Mutations in a minibinder designed against a bacterial acyl-CoA thioesterase

The target was a bacterial acyl-CoA thioesterase, with this sequence: MTAEPPMFSHRLRVRYAEVDAQAVVYNAHYLMYYDIALVEYLRAQGLPEPATPPEPGRDFVVKRTSLEFDAPLRLDDLFDVTCRVARLGRSSITFALTIVRAGESTPCNRGEIIWVYTDMQQRRACPIPAHLRALLLGAATTSAPARP

The starting minibinder had this sequence: GKVYSTDEVLRMLLDALRKTKDPEYRMRIYRLMKKLAIAYRYFGSDDYGDMDPDEFEDLLAFLDDLEEFFRR

Predicted structure:
């Protein structure tokens, strides 16, 4: 029994509006499940929510989204979205996310999302503020499995 | 597993936006689309596939109009 720190997770249920005629979730909704969980992850870490930019004229934008589909979610499935900071650069954050149906251990979907802190006036990447970096580093250490 | 280009992701989200009636969920879709589109505009097309520049400017204008609608 290894005492690893619990990975952040957020539980959701597939709703009727999110499925096609075969009761299978449309692929776009996986992006939304990840966004919902990512917002909750930031809130849990004390980081600014997307509706409140960290600094005037500067905010995170989404540089890249990658999804790997292994098995579908279906109507009324309960599932957990896990989230961790996989990499923290000078201006970027890489999040690693998974979707696991309740009661299962194998992810049915895996995601990677890269955010870039951006100066909207200069139209370029800029350094993540030190206080946010400190919170993100704390989150990465606490959430990362078996890493010093 | 399939890696989606940004234009594929934006088109998927636009389709979802058209089909979703819940105002809060629509707002989340819009915000995500805007963050993706801004990244494309500022950092280039490497992650956006072959989207036509005029089509992309129309998308940005559409998202700006939605921002005004939701700001209330």
């Amino acid at each position: 029994m290894t005492a690893e720190p619990p990975m952040f997770s957020h539980r959701l249920r597939v709703r009727y509006a999110e499925v096609d005629a075969q009761a299978v979730v449309y692929n776009a909704h996986y992006l939304m499940y990840y966004d919902i969980a990512l917002v909750e992850y930031l809130r849990a870490q004390g980081l600014p929510e997307p509706a409140t930019p960290p600094e005037p004229g500067r905010d995170f934008v989404v540089k890249r989204t990658s999804l790997e589909f292994d098995a579908p979610l279906r109507l009324d499935d309960l599932f957990d979205v896990t989230c961790r900071v996989a990499r923290l650069g000078r201006s970027s954050i890489t999040f690693a996310l998974t979707i696991v149906r309740a009661g299962e251990s194998t992810p049915c979907n895996r995601g990677e999302i890269i955010w870039v802190y951006t100066d909207m006036q200069q139209r370029r990447a800029c350094p993540i503020p030190a206080h946010l970096r400190a919170l993100l580093l704390g989150a990465a250490t606490t959430s990362a499995p078996a890493r010093p | 597993g399939k890696v989606y280009s940004t234009d594929e992701v934006l088109r998927m989200l636009l389709d979802a936006l058209r089909k979703t009636k819940d105002p809060e969920y629509r707002m989340r879709i819009y915000r995500l689309m805007k963050k993706l589109a801004i990244a494309y505009r500022y950092f280039g097309s490497d992650d956006y596939g072959d989207m036509d520049p005029d089509e992309f400017e129309d998308l940005l204008a559409f998202l700006d109009d939605l921002e005004e609608f939701f700001r209330r």

All structures and outcomes described here were computed, not measured, and real binding may differ from the predictions.

The first mutant changed binder Tyr4 to Gln and Ala39 to Glu. Tyr4, in the N-terminal strand, had rested against target Phe69, and Ala39, in the second helix, against target Val61. The pair was predicted to destabilize the complex greatly, and the model could not place the binder reliably. Both mutations put polar groups against nonpolar side chains, so either could have been responsible.

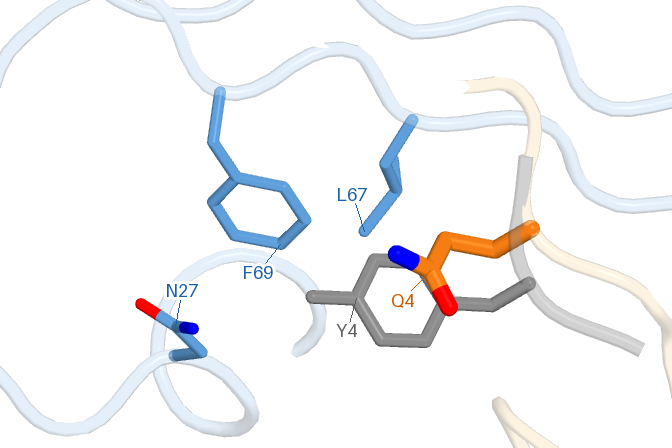
Tyr4 to Gln near target Asn27, Leu67 and Phe69, with the old side chain in gray, the new one in orange and the target's residues in blue. Here and below, any dashes link polar atoms that lie close in one sampled model; the text counts only contacts that most of the models share.

Met12 to Arg altered a position in the binder's first helix that had lain against target Asn27 and Ala28. This mutant was predicted to bind far more weakly than the starting design, with no dependable binding geometry. The site probably suited a flexible nonpolar chain and offered little to compensate a charge removed from water.

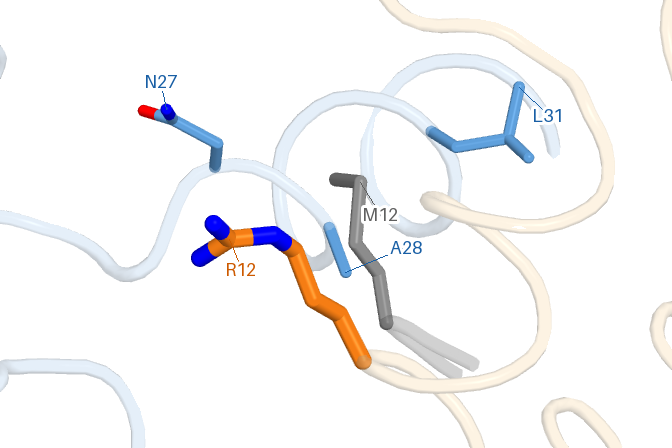
Met12 to Arg, with target Asn27, Ala28 and Leu31.

Arg41 to Trp was combined with Asp47 to Tyr. Binder Arg41 had sat close to the like charge of target Arg123, while Asp47, in a loop, had only grazed target Lys63 and Arg64. Weaker binding than the starting design's was predicted, and the binder's position became uncertain. Large rings may have fitted poorly among these basic residues, or the acid at position 47 may have been missed.

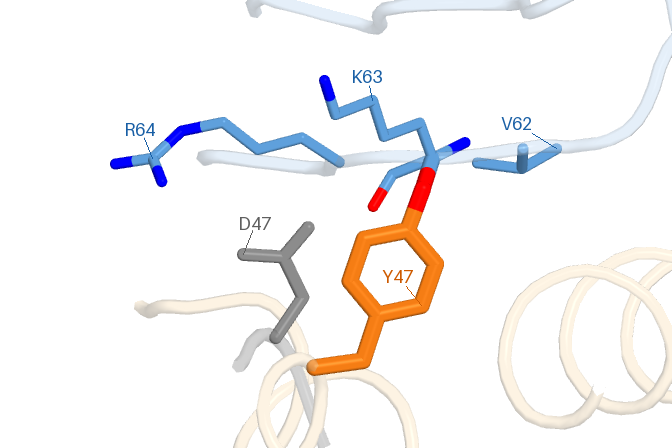
Asp47 to Tyr, with target Val62, Lys63 and Arg64.

Leu36 to Ala and Phe43 to Gly both shortened side chains on the binder's second helix. Leu36 had touched target Val62, and Phe43 had nestled among target Val116, Thr118, Arg124 and Ala125. Together they were predicted to destabilize the complex, and no reliable arrangement emerged. Lost hydrophobic surface was a likely cause, and glycine may also have loosened the helix. The starting design remained the current lead.

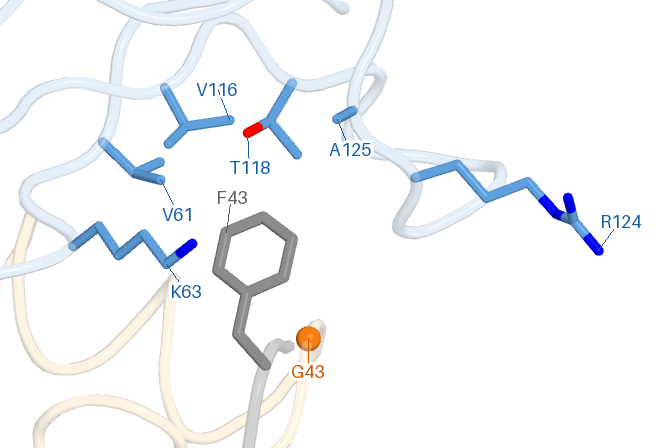
Phe43 to Gly, with target Val61, Lys63, Val116, Thr118, Arg124 and Ala125.

Arg41 to Asp reversed the binder charge that lay beside target Arg123. The mutant was predicted to bind more tightly and became the current lead. Asp41 formed a salt bridge with Arg123, which suggested that repulsion had given way to attraction. Hydrogen bonds also appeared elsewhere, from binder Gly1 to target Asp70, Thr6 to the target Thr65 backbone, and Tyr25 to target Arg15.

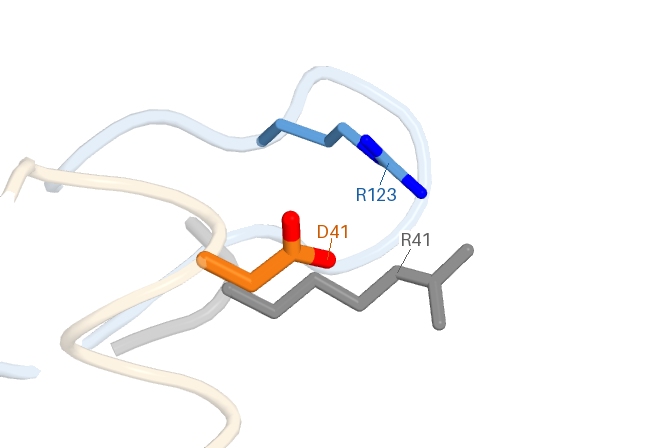
Arg41 to Asp, with target Arg123.

In the current lead, binder Asp47 formed salt bridges with target Lys63 and Arg64. Changing Asp47 to Ser was predicted to destabilize the complex. The serine hardly reached either residue, and a neutral side chain presumably could not replace an acid at this basic patch. Farther away, binder Tyr25 gave up contacts with target Arg15 and Glu18 and gained a hydrogen bond to His29.

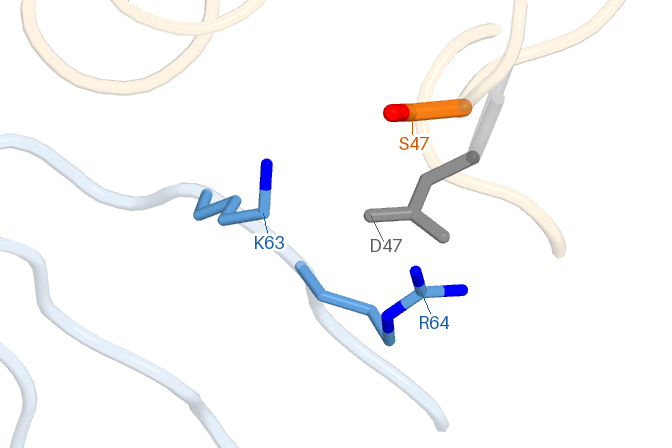
Asp47 to Ser, with target Lys63 and Arg64.

Tyr4 to Leu came together with Lys35 to Glu. Binder Tyr4 had packed against target Phe69, hydrogen-bonded to Asn27 and paired its backbone with Leu67. Binder Lys35 had contacted target Pro50 and Val62 and formed a salt bridge with Asp59. The prediction was for much weaker binding, without a trustworthy placement of the binder. Losing the aromatic ring or bringing an acid near Asp59 could each have explained it.

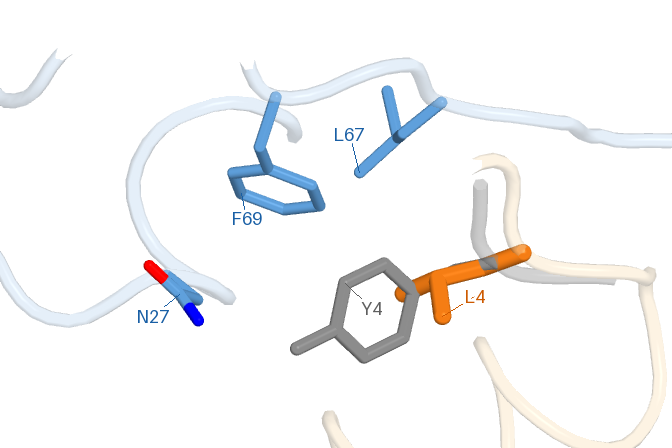
Tyr4 to Leu, with target Asn27, Leu67 and Phe69.

The next mutant carried Ser5 to Glu and Leu36 to Met. Binder Ser5, in the loop after the strand, had only brushed target Thr65, and Leu36 had leaned on target Val62. The pair was predicted to stabilize the complex, and both mutations joined Asp41 in the current lead. Glu5 formed a salt bridge with target Arg64, while Met36 kept the Val62 contact. Binder Val9 and Leu32 gained packing against target Leu67 and Leu31, respectively, although the Tyr4 bond to Asn27 and the Lys35 bridge to Asp59 disappeared. Charge pairing or better packing may have helped, but neither mutation was tested alone.

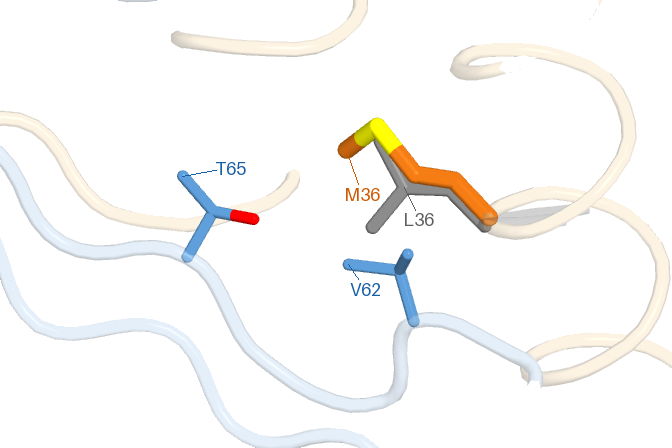
Leu36 to Met, with target Val62 and Thr65.

Thr6 to Ser removed a methyl group at the start of the binder's first helix, where Thr6 had hydrogen-bonded to the backbone of target Thr65. Predicted binding was essentially unchanged, and the mutation was not kept. Serine made the same bonds, so the methyl group seemed dispensable.

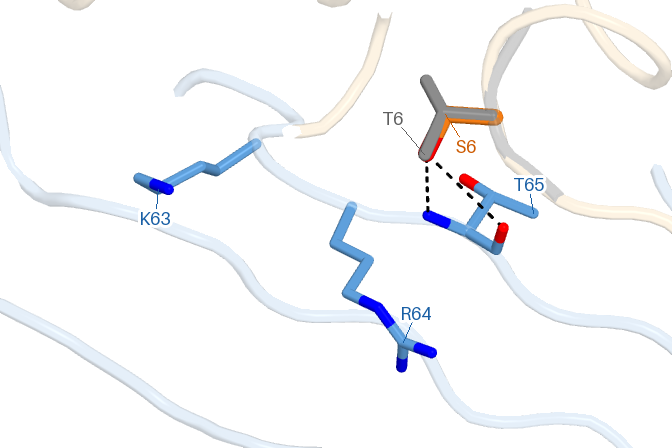
Thr6 to Ser, with target Lys63, Arg64 and Thr65.

Tyr42 to Ile replaced a binder ring that had lain against target Thr118, Met120 and Arg123 and hydrogen-bonded to the Met120 backbone. The mutant was predicted to bind about as tightly as the current lead, which stayed in place. Isoleucine retained only the Arg123 contact, so the tyrosine's other interactions apparently added little.

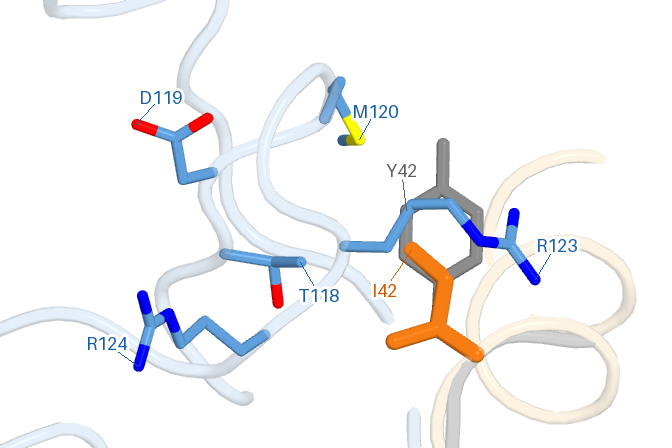
Tyr42 to Ile, with target Thr118, Asp119, Met120, Arg123 and Arg124.

Lys2 to Arg exchanged basic residues in the binder's strand, where Lys2 had paired its backbone with target Phe69. No appreciable change in stability was predicted, and Lys2 was retained. Arginine made the same pairing, as expected of a contact that did not involve the side chain.

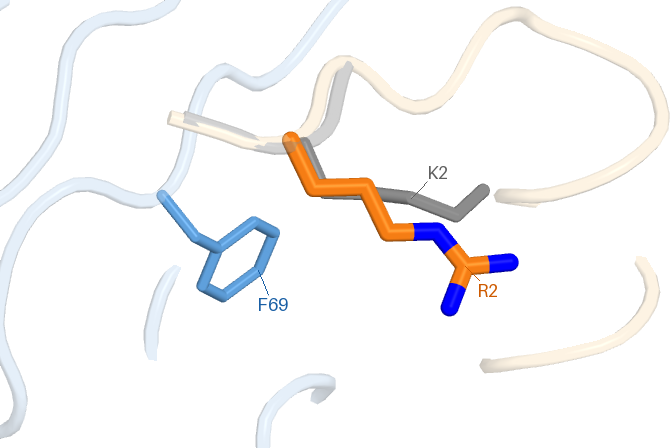
Lys2 to Arg, with target Phe69.

Leu32 to Ala trimmed a side chain on the binder's second helix that had touched target Leu31 and Val62. The complex was predicted to be about as stable as before, and the current lead stood. Alanine made only a glancing contact with target Met32, which suggested that the leucine's packing was not essential.

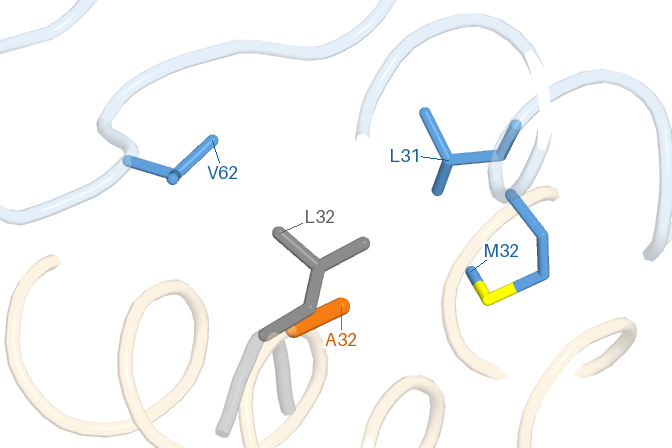
Binder Leu32 to Ala, with target Leu31, Met32 and Val62.

Glu5 to Tyr was paired with Leu32 to Met, altering the binder residues that had bridged to target Arg64 and packed against target Leu31 and Val62. Predicted binding stayed level, and neither mutation was adopted. Tyr5 lay against target Ser66, and the methionine added contacts with target Met32 and Asp35. Either the salt bridge mattered little or the new packing offset its loss.

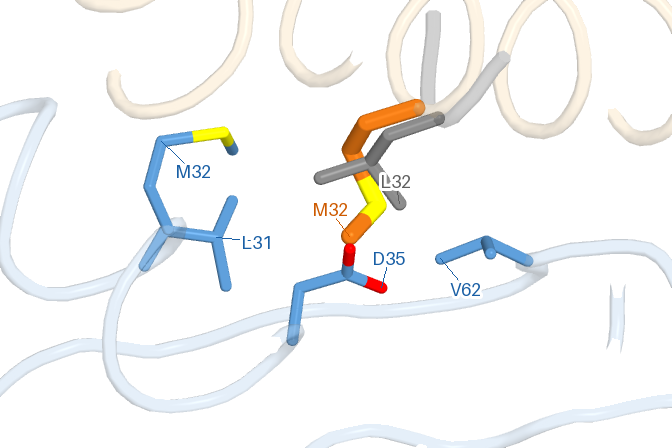
Binder Leu32 to Met, with target Leu31, Met32, Asp35 and Val62.

Another mutant combined Lys35 to Ser with Phe43 to Leu. Binder Lys35 had packed against target Val61 and Val62 and paired with the Val62 backbone, while Phe43 had occupied the site around target Val116 and Ala125. It was predicted to bind much like the current lead and was set aside. Ser35 hydrogen-bonded to the Val62 backbone, and Leu43 touched target Lys63, Val116, Arg124 and Ala125. The Asp41 salt bridge and some Tyr42 contacts were lost. Leucine probably preserved enough nonpolar bulk to stand in for the ring.

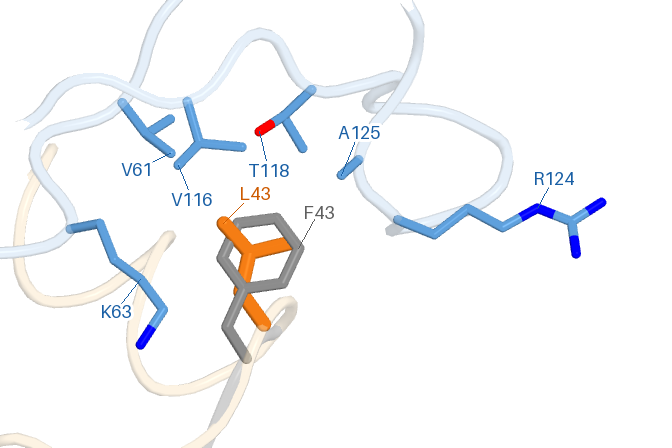
Phe43 to Leu, with target Val61, Lys63, Val116, Thr118, Arg124 and Ala125.

Leu32 to Arg introduced a charge where the binder's leucine had met target Leu31 and Val62. It was predicted to leave stability much the same and was not carried forward. Arginine kept that packing and added contact with target Met32, a salt bridge to Asp35 and a hydrogen bond to Thr65. The cost of taking its charge out of water may have cancelled these gains.

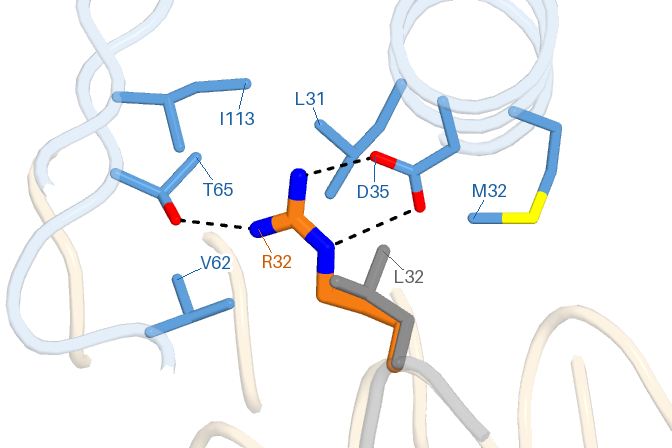
Binder Leu32 to Arg, with target Leu31, Met32, Asp35, Val62, Thr65 and Ile113.

Val9 to Asn placed an amide in the binder's first helix, where valine had packed against target Leu31, Thr65 and Leu67. Tighter binding was predicted, making this mutant the current lead. Asn9 still touched Leu31 and hydrogen-bonded to both the backbone and the side chain of Thr65. The amide probably satisfied polar groups on the target strand that valine could only cover. Binder Glu5 also gained a hydrogen bond to target Ser66, and Leu13 reached target Met32.

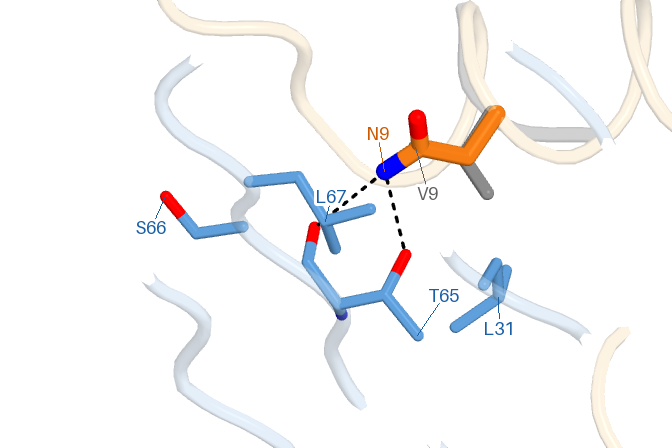
Val9 to Asn, with target Leu31, Thr65, Ser66 and Leu67.

Thr6 to Glu and Leu32 to Phe enlarged two binder side chains. Thr6 had bonded to the target Thr65 backbone, and Leu32 had rested on target Leu31 and Asp35. The combination was predicted to destabilize the complex and was dropped. Glu6 contacted target Arg64 and Thr65, and Phe32 spread onto target Met32, Val62 and Thr65. However, the backbone pairing of position 6 with Thr65 vanished, as did the Asn9 bond to that backbone and the new Glu5 and Leu13 contacts. Either larger residue may have crowded the area around Thr65.

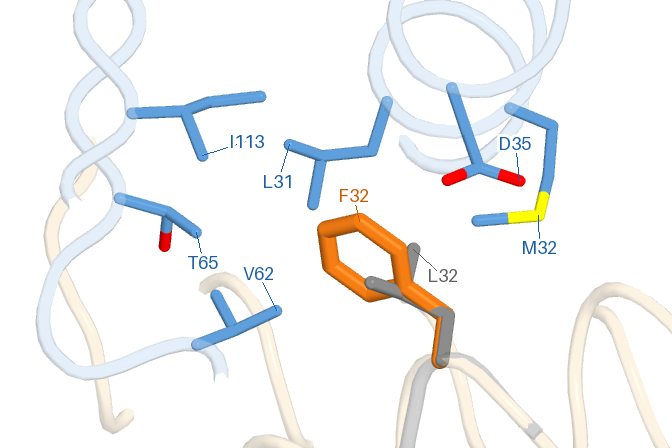
Binder Leu32 to Phe, with target Leu31, Met32, Asp35, Val62, Thr65 and Ile113.

Phe43 to Asp put an acid where the binder's ring had packed among target Val116, Thr118, Arg124 and Ala125. This mutant was predicted to bind more weakly than the current lead. Asp43 formed a salt bridge with target Lys63 but lost the ring's packing, and neighboring Tyr42 shifted from target Met120 toward Arg124. The charge pair seemed a poor substitute for hydrophobic contact.

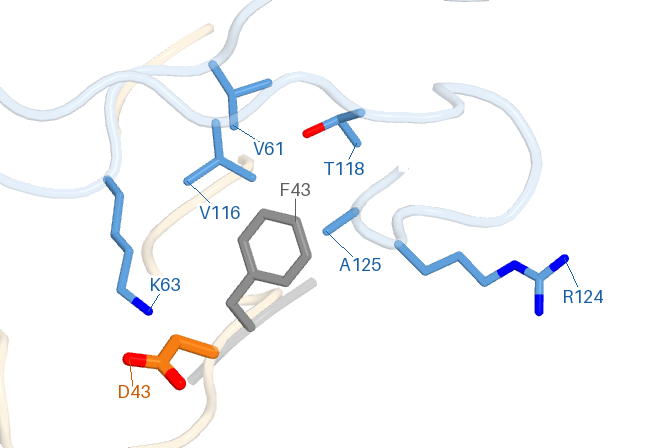
Phe43 to Asp, with target Val61, Lys63, Val116, Thr118, Arg124 and Ala125.

The best design overall carried Ser5 to Glu, Val9 to Asn, Leu36 to Met and Arg41 to Asp. It was predicted to bind far more tightly than the starting design, through a confidently modelled interface, and had this sequence: GKVYETDENLRMLLDALRKTKDPEYRMRIYRLMKKMAIAYDYFGSDDYGDMDPDEFEDLLAFLDDLEEFFRR

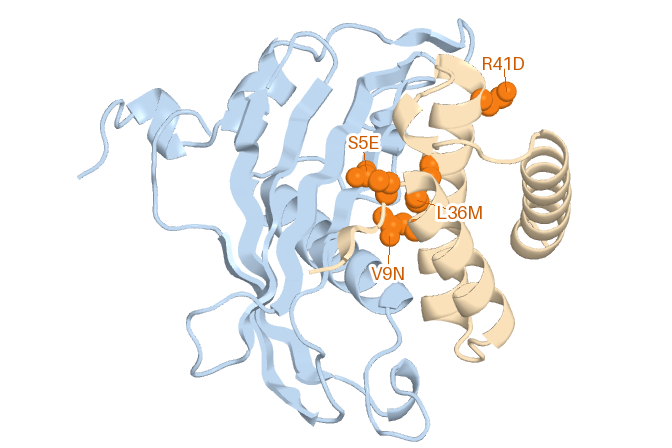
The final complex, with the target in pale blue, the binder in pale orange and the side chains that differ from the start as orange spheres.

The predictions favored a binder whose backbone paired with target Thr65, Leu67 and Phe69, supported by a small hydroxyl side chain at position 6 and an amide at position 9. They favored acids at binder positions 41 and 47, facing target Arg123 and the Lys63 and Arg64 patch, and less certainly at position 5. Nonpolar side chains were preferred at position 12, against target Asn27 and Ala28, and at position 43, against target Val116 and Ala125. Binder Tyr4, Met36 and Ala39 also appeared worth keeping, although those positions were only changed in pairs.

Binder positions 2, 32 and 42 tolerated substitution, and extra contacts at position 32 brought no predicted gain. The predictions argued against arginine at position 12, an acid at position 43, a positive charge facing target Arg123, and added bulk that disturbed the hydrogen bonds to target Thr65.